The target was a DUF167 domain-containing protein from an unclassified Verrucomicrobium, or possibly one domain of it.

Target sequence: MGDDSVNVACKVTPNARRSEIIGWGADEQGRRVLLVKLAAPALEGKANKELVRFLAEWLGCAKGEVSLLRGDTSRTKLLQVPATAQERLQEV

Starting nanobody, numbered sequentially along the chain: QVQLVESGGGLVQVGGSLRLSCVVSGSSFEDNNVGWYRQAPGKRREMVADINVLGKTTYAGSVKGRFTISRDNAKKTSYLQMNNVKPEDTGVYYCRLRWLGSYWGQGTQVTVSS

This is the structural model for those sequences.
């Protein structure tokens, strides 16, 4: 849990034609967020499932290694990902 | 720029108590897990306690039941409450924050005397 994972805040845009990483941005409080488009409806359960699936695929890890920690009903979501993801996230 | 400043260290008698603080600036503290580590002379830095963003805590076996980690997101601060301290608790205590890298404080010395 602790040393083997990191957290990443994502701001999601649902109803996209395809899921994709847009890049880094900032939320309204200046917090650094990963901007992500999702090919899923704005229904929170579906967008949340697609976010987890897509991030795991993009990072090259198992879906069970990506967890939604906060933001179930929010466009800004906090996810726990493997610590090995840091290098790929830094390359965005 | 992320900065972590530990405080509250000092001399404490065996069986006593001490509270350490770690104040974090320049980050989204609330989005990050916080850890406390310690290093005794001639030994490796070791994990003492961890608290995640949901408030779940994990402790090294050597401190479980004696130390308590907590966080106050409004003050961007983590605390380590050290109770019933033992000589083997002597060392430099560091807090750690992870956000696309590892950030460490400069440490605060805890010395347990008999």
């Amino acid at each position: 849990m602790g040393d083997d994972s990191v957290n990443v805040a994502c701001k999601v845009t649902p109803n996209a034609r395809r899921s994709e990483i847009i890049g880094w941005g900032a939320d309204e409080q200046g917090r650094r967020v990963l901007l992500v488009k999702l090919a899923a409806p704005a229904l929170e359960g579906k967008a949340n499932k697609e976010l987890v699936r897509f991030l795991a695929e993009w990072l090259g890890c198992a879906k069970g290694e990506v967890s939604l920690l906060r933001g179930d009903t929010s466009r800004t979501k906090l996810l726990q990902v493997p610590a090995t993801a840091q290098e790929r996230l830094q390359e965005v | 720029q992320v900065q972590l400043v530990e405080s509250g260290g000092g001399l404490v008698q065996v069986g006593g108590s001490l509270r350490l603080s770690c104040v974090v600036s320049g980050s989204s503290f609330e989005d990050n897990n916080v850890g406390w580590y310690r290093q005794a002379p001639g030994k490796r830095r070791e994990m003492v306690a961890d608290i995640n963003v949901l408030g779940k805590t994990t402790y090294a076996g050597s401190v479980k039941g004696r130390f308590t980690i907590s966080r106050d997101n409004a003050k961007k601060t983590s605390y380590l409450q050290m109770n019933n301290v033992k000589p083997e608790d002597t060392g430099v205590y560091y807090c750690r924050l992870r956000w696309l890298g590892s950030y460490w404080g400069q440490g605060t010395q805890v010395t347990v005397s008999s």

Every structure and every change in binding described here came from computation, and none was measured.

After D31N and W99F, the binder showed a large predicted loss in affinity relative to the starting design. In CDR1, D31 had formed salt bridges with the target's R31 and R70, while in CDR3, W99 had rested against the target's W24 and R32. The candidate could not be placed reliably on the target. Losing a charge and shrinking a ring together may have left this pose too little support.

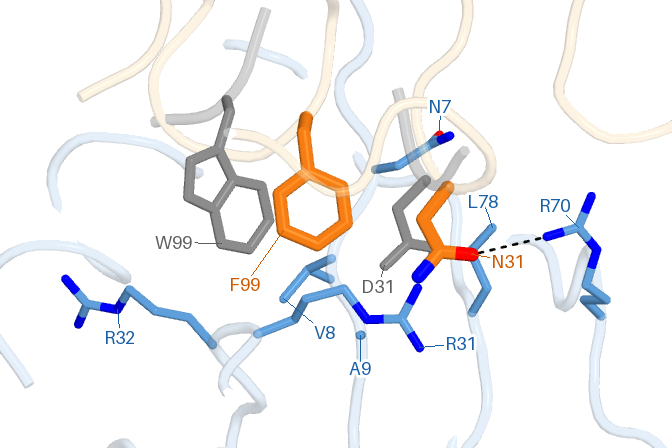
D31N and W99F near target N7, R31, R32 and R70, with old side chains in gray, new ones in orange and target residues in blue. Each close-up shows one of several predicted models, with close polar atoms joined by dashes; the text counts only contacts that most of the models share.

The next candidate tried R98N and S102I in CDR3; binding to the target rose, per the model. R98 had hydrogen-bonded to the backbone of target D3, whereas the shorter, neutral N98 lay against target V6. Position 102 made no lasting contact before or after, and binder V53 lost touch with target L69. Asparagine may have fitted better beside the target's strand, but the contacts did not clearly explain the gain. Both substitutions entered the running best.

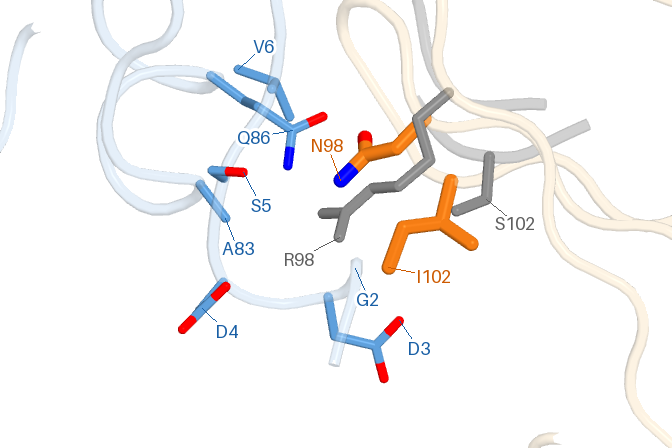
R98N and S102I with target D3, S5, V6 and Q86.

When D31K and R96Y were introduced into the running best, predicted binding was greatly weakened. Lysine put a positive charge where D31 had paired with the target's R31 and R70, and tyrosine removed the charge that R96, in CDR3, had offered to target D3. No trustworthy pose emerged, and either electrostatic change could have been responsible.

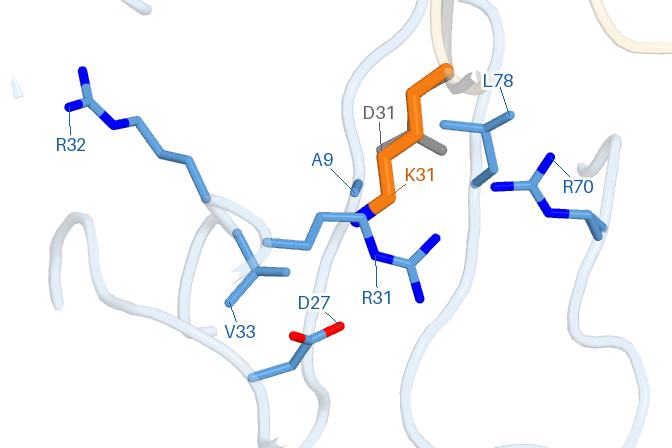
D31K laid onto the earlier design's pose, with target R31, R32, R70 and L78.

With N98R and W99F, modelled binding came out weaker than for the running best. The binder's R98 still touched target V6, F99 still touched target R32, and S28 even gained a hydrogen bond to the backbone of target R32. The contacts therefore did not account for the loss, and the pair was dropped.

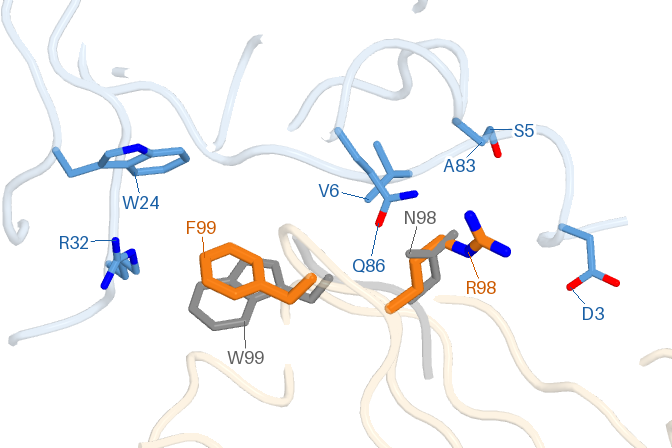
N98R and W99F with target V6, W24 and R32.

All told, the candidate with R96N and N98V was predicted to bind the target far more weakly. It gave up the salt bridge from binder R96 to target D3 and put a branched, nonpolar side chain where N98 had met target V6. Its position on the target was uncertain, so we could not tell which mattered more.

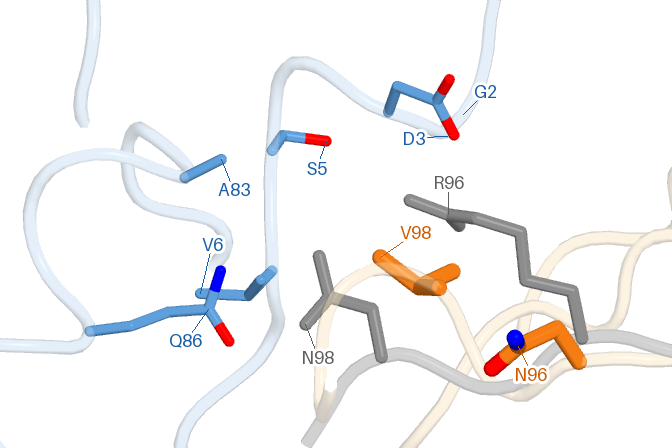
N98V and R96N laid onto the earlier design's pose, with target D3, S5 and V6.

After N98Y and L100F, the binder showed a steep drop in computed affinity relative to the running best. N98 had sat against target V6, and L100, also in CDR3, had nestled among the target's W24, L89 and Q90. No convincing complex formed in the model, perhaps because the rigid rings needed more room than these sites offered.

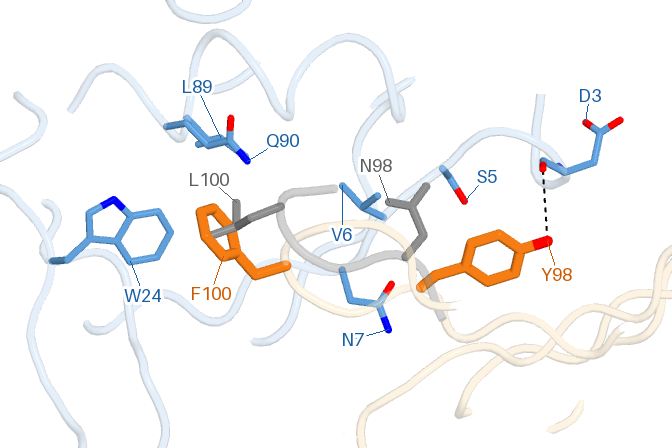
L100F and N98Y with target V6, W24, L89 and Q90.

Then came D31N and N33D, both in CDR1; binding to the target rose, per the model. N31 kept the backbone hydrogen bond to target N7 and the contact with target L78, but exchanged the salt bridges for a hydrogen bond to target R70. D33 retained the bond to target N7 and added one to target Q80, a natural pairing of a carboxylate with amide donors.

The pose also shifted. Binder N98 now hydrogen-bonded to the backbones of target S5 and N7, much as a neighbouring strand would. Binder R96 traded its salt bridge with target D3 for a bond to that residue's backbone, W99 left target R32, and L100 left target L89. The new hydrogen bonds plausibly outweighed those losses, though neither substitution could be credited alone. This became the running best.

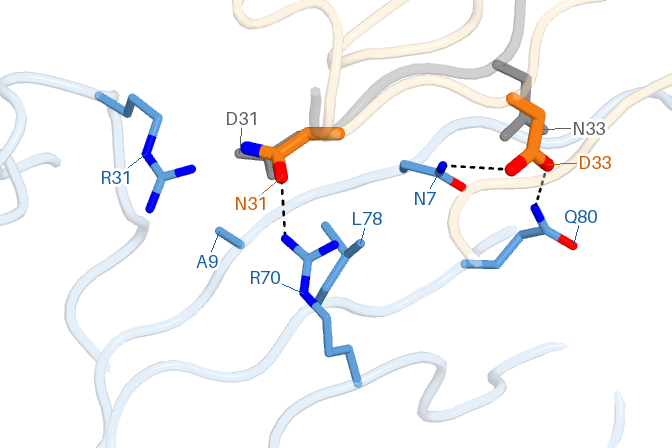
D31N and N33D with target N7, R31, R70, L78 and Q80.

When F29L and W99F were introduced into the running best, predicted binding was improved. In the shifted pose, W99 had lain against the target's N7, V8, A9 and L78, and F99 kept those same partners. Position 29, in CDR1, had no persistent target contact either way, but its neighbour E30 gained a backbone hydrogen bond to target R70.

The smaller ring may have suited this largely nonpolar patch, or L29 may have let CDR1 settle. Notice that W99F had earlier been part of losing pairs, so its value may have depended on the pose and on its companion. Both substitutions were carried forward.

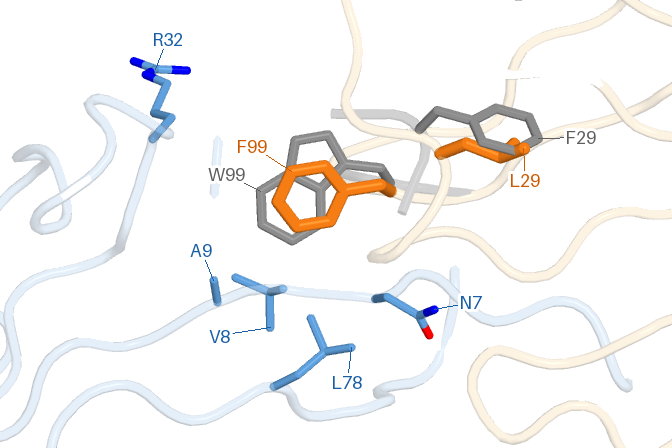
W99F and F29L with target N7, V8, A9 and L78.

With N98R and I102G, modelled binding came out far weaker than for the running best. N98 had been hydrogen-bonded to the target's S5 and N7, and I102 had by now come to rest on target V6. The model found no dependable pose. Arginine may have been too long for that polar network, while glycine left no side chain to cover the valine.

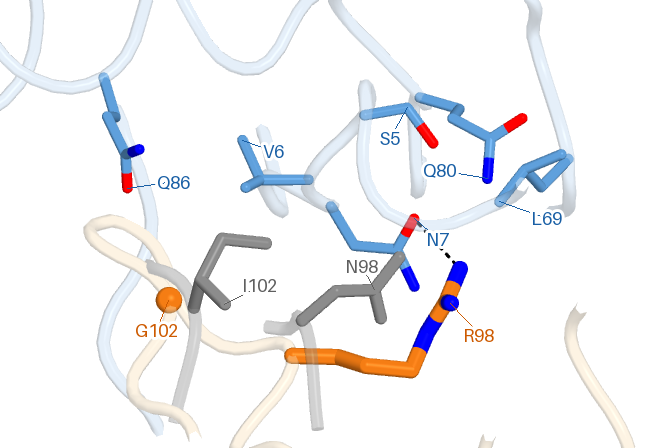
N98R and I102G with target S5, V6 and N7.

Overall, the candidate with N31D and N98W was expected to bind the target much more weakly. Aspartate restored a charge where N31 had hydrogen-bonded to target R70, and tryptophan replaced the small amide lying along target S5, V6 and N7. The complex was too uncertain to read, but crowding at 98 was a reasonable suspect.

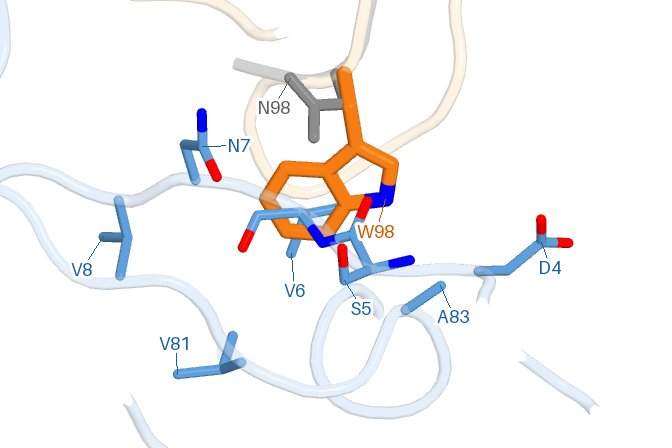
N98W laid onto the earlier design's pose, with target S5, V6, N7 and V8.

After D33A and R96L, the binder showed a large predicted loss in affinity against the running best, with no reliable placement. Alanine could not make the hydrogen bonds from binder D33 to the target's N7 and Q80. R96 had only grazed target D4 and S5, which made position 33 the likelier cause, although R96 might have helped shape its own loop.

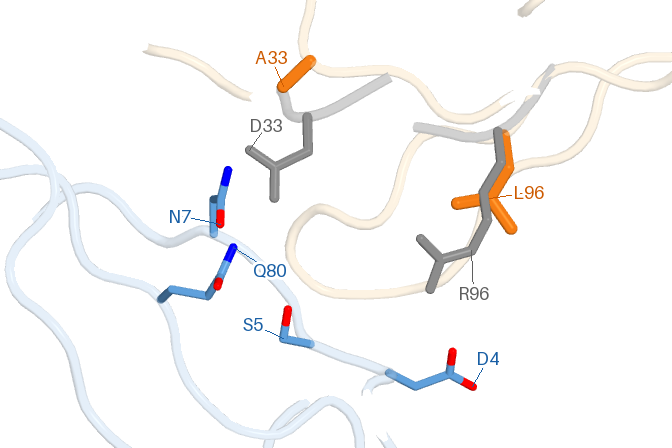
R96L and D33A laid onto the earlier design's pose, with target D4, S5, N7 and Q80.

Another candidate tried L100Y and G101D in CDR3; binding to the target fell sharply, per the model, and the pose was unresolved. L100 had paired its backbone with that of target N7 and tucked its side chain against target V8, W24 and R32. G101 had just brushed target V6 and Q86. A bulkier ring and a new charge could each have pushed the loop off the strand.

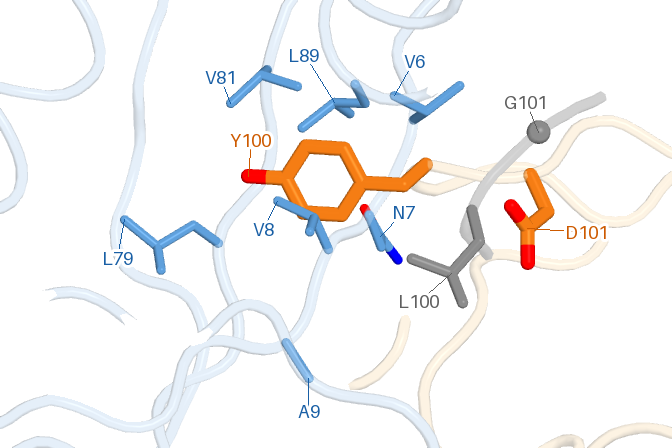
L100Y and G101D laid onto the earlier design's pose, with target V6, N7, V8 and L89.

When V53Y and I102T were introduced into the running best, computed binding was severely weakened. V53, in CDR2, had leaned on the target's L69 and L78, and I102 on target V6. With no credible pose to inspect, we could only infer that tyrosine was too large for the leucine patch, or threonine too small and polar for the valine.

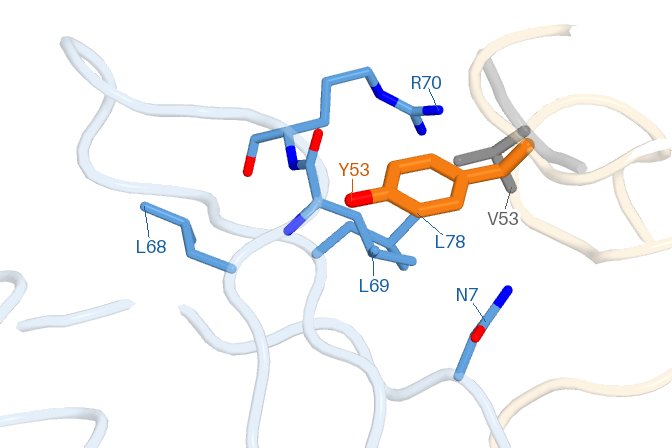
V53Y laid onto the earlier design's pose, with target L69, R70 and L78.

With N31D and N98E, predicted binding came out much weaker than for the running best, and the binder's placement was doubtful. Both substitutions turned amides into acids, one facing target R70 and the other target S5 to N7. A glutamate side chain normally cannot donate a hydrogen bond as asparagine can, and its charge may have been unwelcome near the target's D3 and D4.

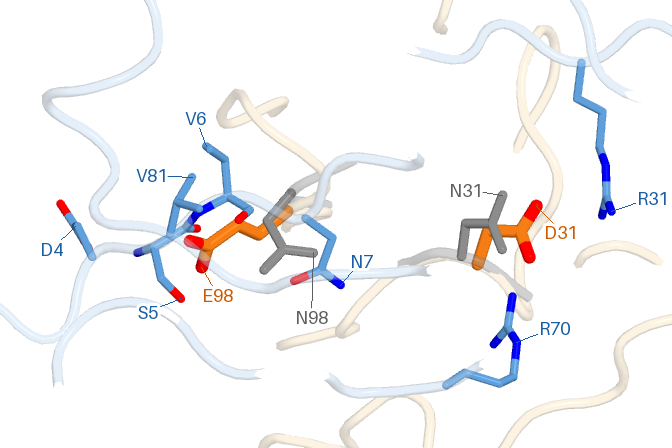
N31D and N98E laid onto the earlier design's pose, with target D4, S5, N7, R31 and R70.

Taken together, L54Y and F99L gave a candidate predicted to bind the target far more weakly, without a well-defined pose. L54, in CDR2, had only skimmed target L69, whereas F99 had covered target N7, V8, A9 and L78. Leucine may have filled that patch less well than a flat ring, though the added bulk at 54 could also have hurt.

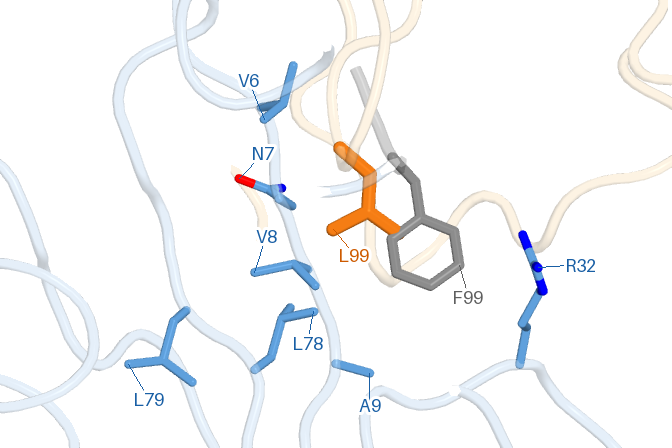
F99L laid onto the earlier design's pose, with target N7, V8, A9 and L78.

After D33R and F99L, the binder showed a heavy loss in modelled affinity relative to the running best. Arginine put a long, positive donor where D33 had accepted hydrogen bonds from the target's N7 and Q80, and the ring beside target A9 and L78 was gone. No pose could be trusted, and the effects could not be separated.

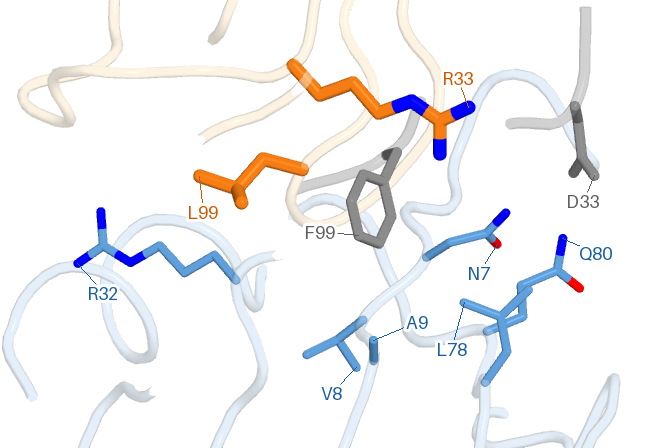
F99L and D33R with target N7, A9, L78 and Q80.

The next candidate tried N98R and F99W; binding to the target dropped steeply, per the model, leaving the pose uncertain. Both substitutions restored starting residues along target S5 to A9. Since tryptophan had already been accommodated in the shifted pose, suspicion fell more on arginine displacing the asparagine's hydrogen bonds.

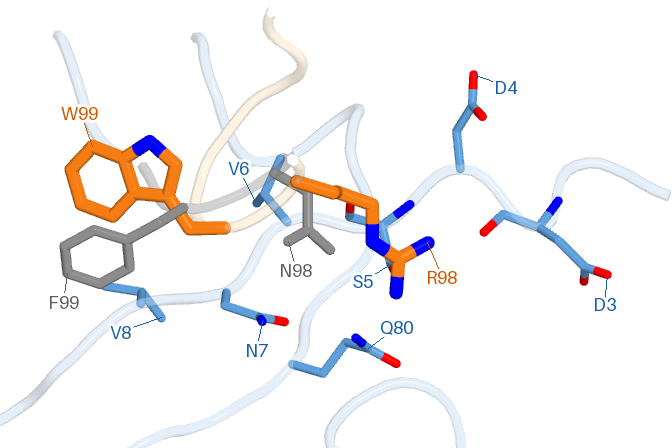
F99W and N98R laid onto the earlier design's pose, with target S5, V6, N7 and V8.

When N31D and I102D were introduced into the running best, predicted binding was greatly weakened, and no convincing pose remained. One acid replaced the amide bonded to target R70, and the other replaced the isoleucine against target V6. Burying a charge against valine would be costly, but a contribution from position 31 could not be excluded.

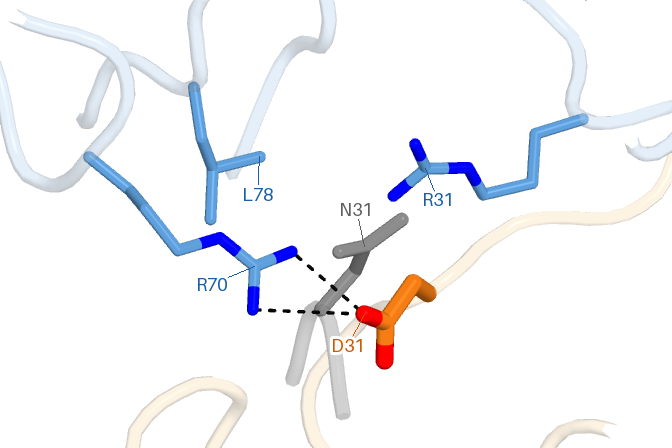
N31D with target R31, R70 and L78.

With E30P and I102L, computed binding came out far weaker than for the running best, and the binder adopted a different pose. E30, in CDR1, had made a salt bridge with target R31 and a backbone hydrogen bond to target R70, whereas P30 made only glancing contact with target W24. L102 lost the contact with target V6. Proline, which removes the charge and constrains the backbone, may have dislodged CDR1, though it was not tested alone.

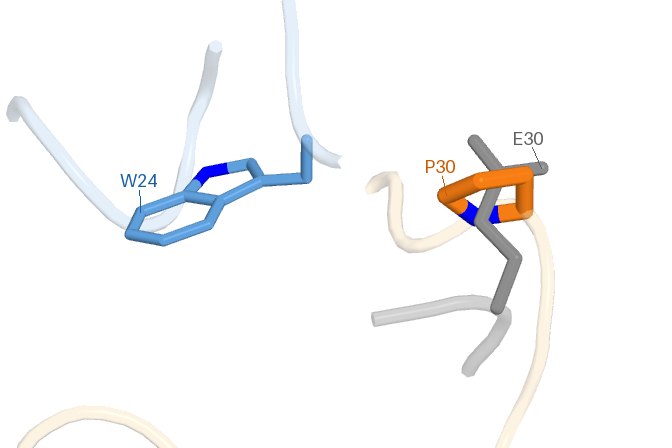
E30P with target W24, the old binder laid onto the new pose.

The best design overall was therefore the candidate that added F29L and W99F to R98N, S102I, D31N and N33D. Its predicted binding was far better than that of the start, and its modelled interface was a confident one.

Final sequence: QVQLVESGGGLVQVGGSLRLSCVVSGSSLENNDVGWYRQAPGKRREMVADINVLGKTTYAGSVKGRFTISRDNAKKTSYLQMNNVKPEDTGVYYCRLNFLGIYWGQGTQVTVSS

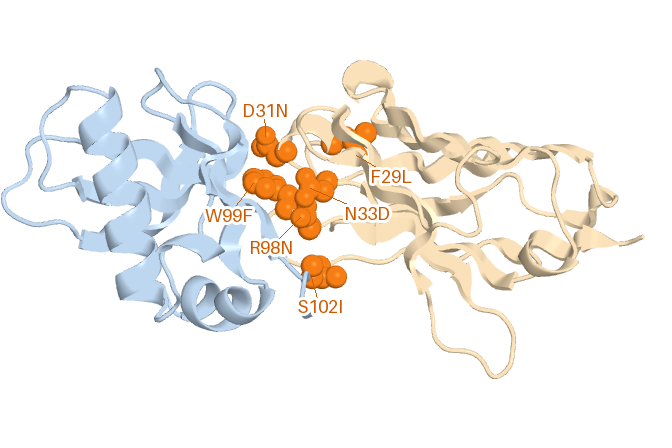
The whole final complex, with the target in pale blue, the binder in pale orange and side chains that differ from the start as orange spheres.

So what did this target want? The predictions favored a CDR3 laid along the target strand from S5 to A9, with backbone hydrogen bonds from binder positions 98 and 100 to target N7. They favored a small amide at 98, phenylalanine at 99 over target A9 and L78, leucine at 100 against target V8 and W24, and isoleucine at 102 on target V6. In CDR1, they favored glutamate at 30 for target R31, asparagine at 31 for target R70, and aspartate at 33 for target N7 and Q80. In CDR2, a compact valine at 53 met target L69 and L78.

The predictions went against bulky or charged residues at 98, aromatic rings at 53 and 100, leucine at 99, small or polar residues at 102, proline at 30, and removal of the acid at 33. In the shifted pose, they also disfavored restoring aspartate at 31, despite the target's nearby arginines. Because every substitution was tested with a partner, these preferences remained inferences from pairs.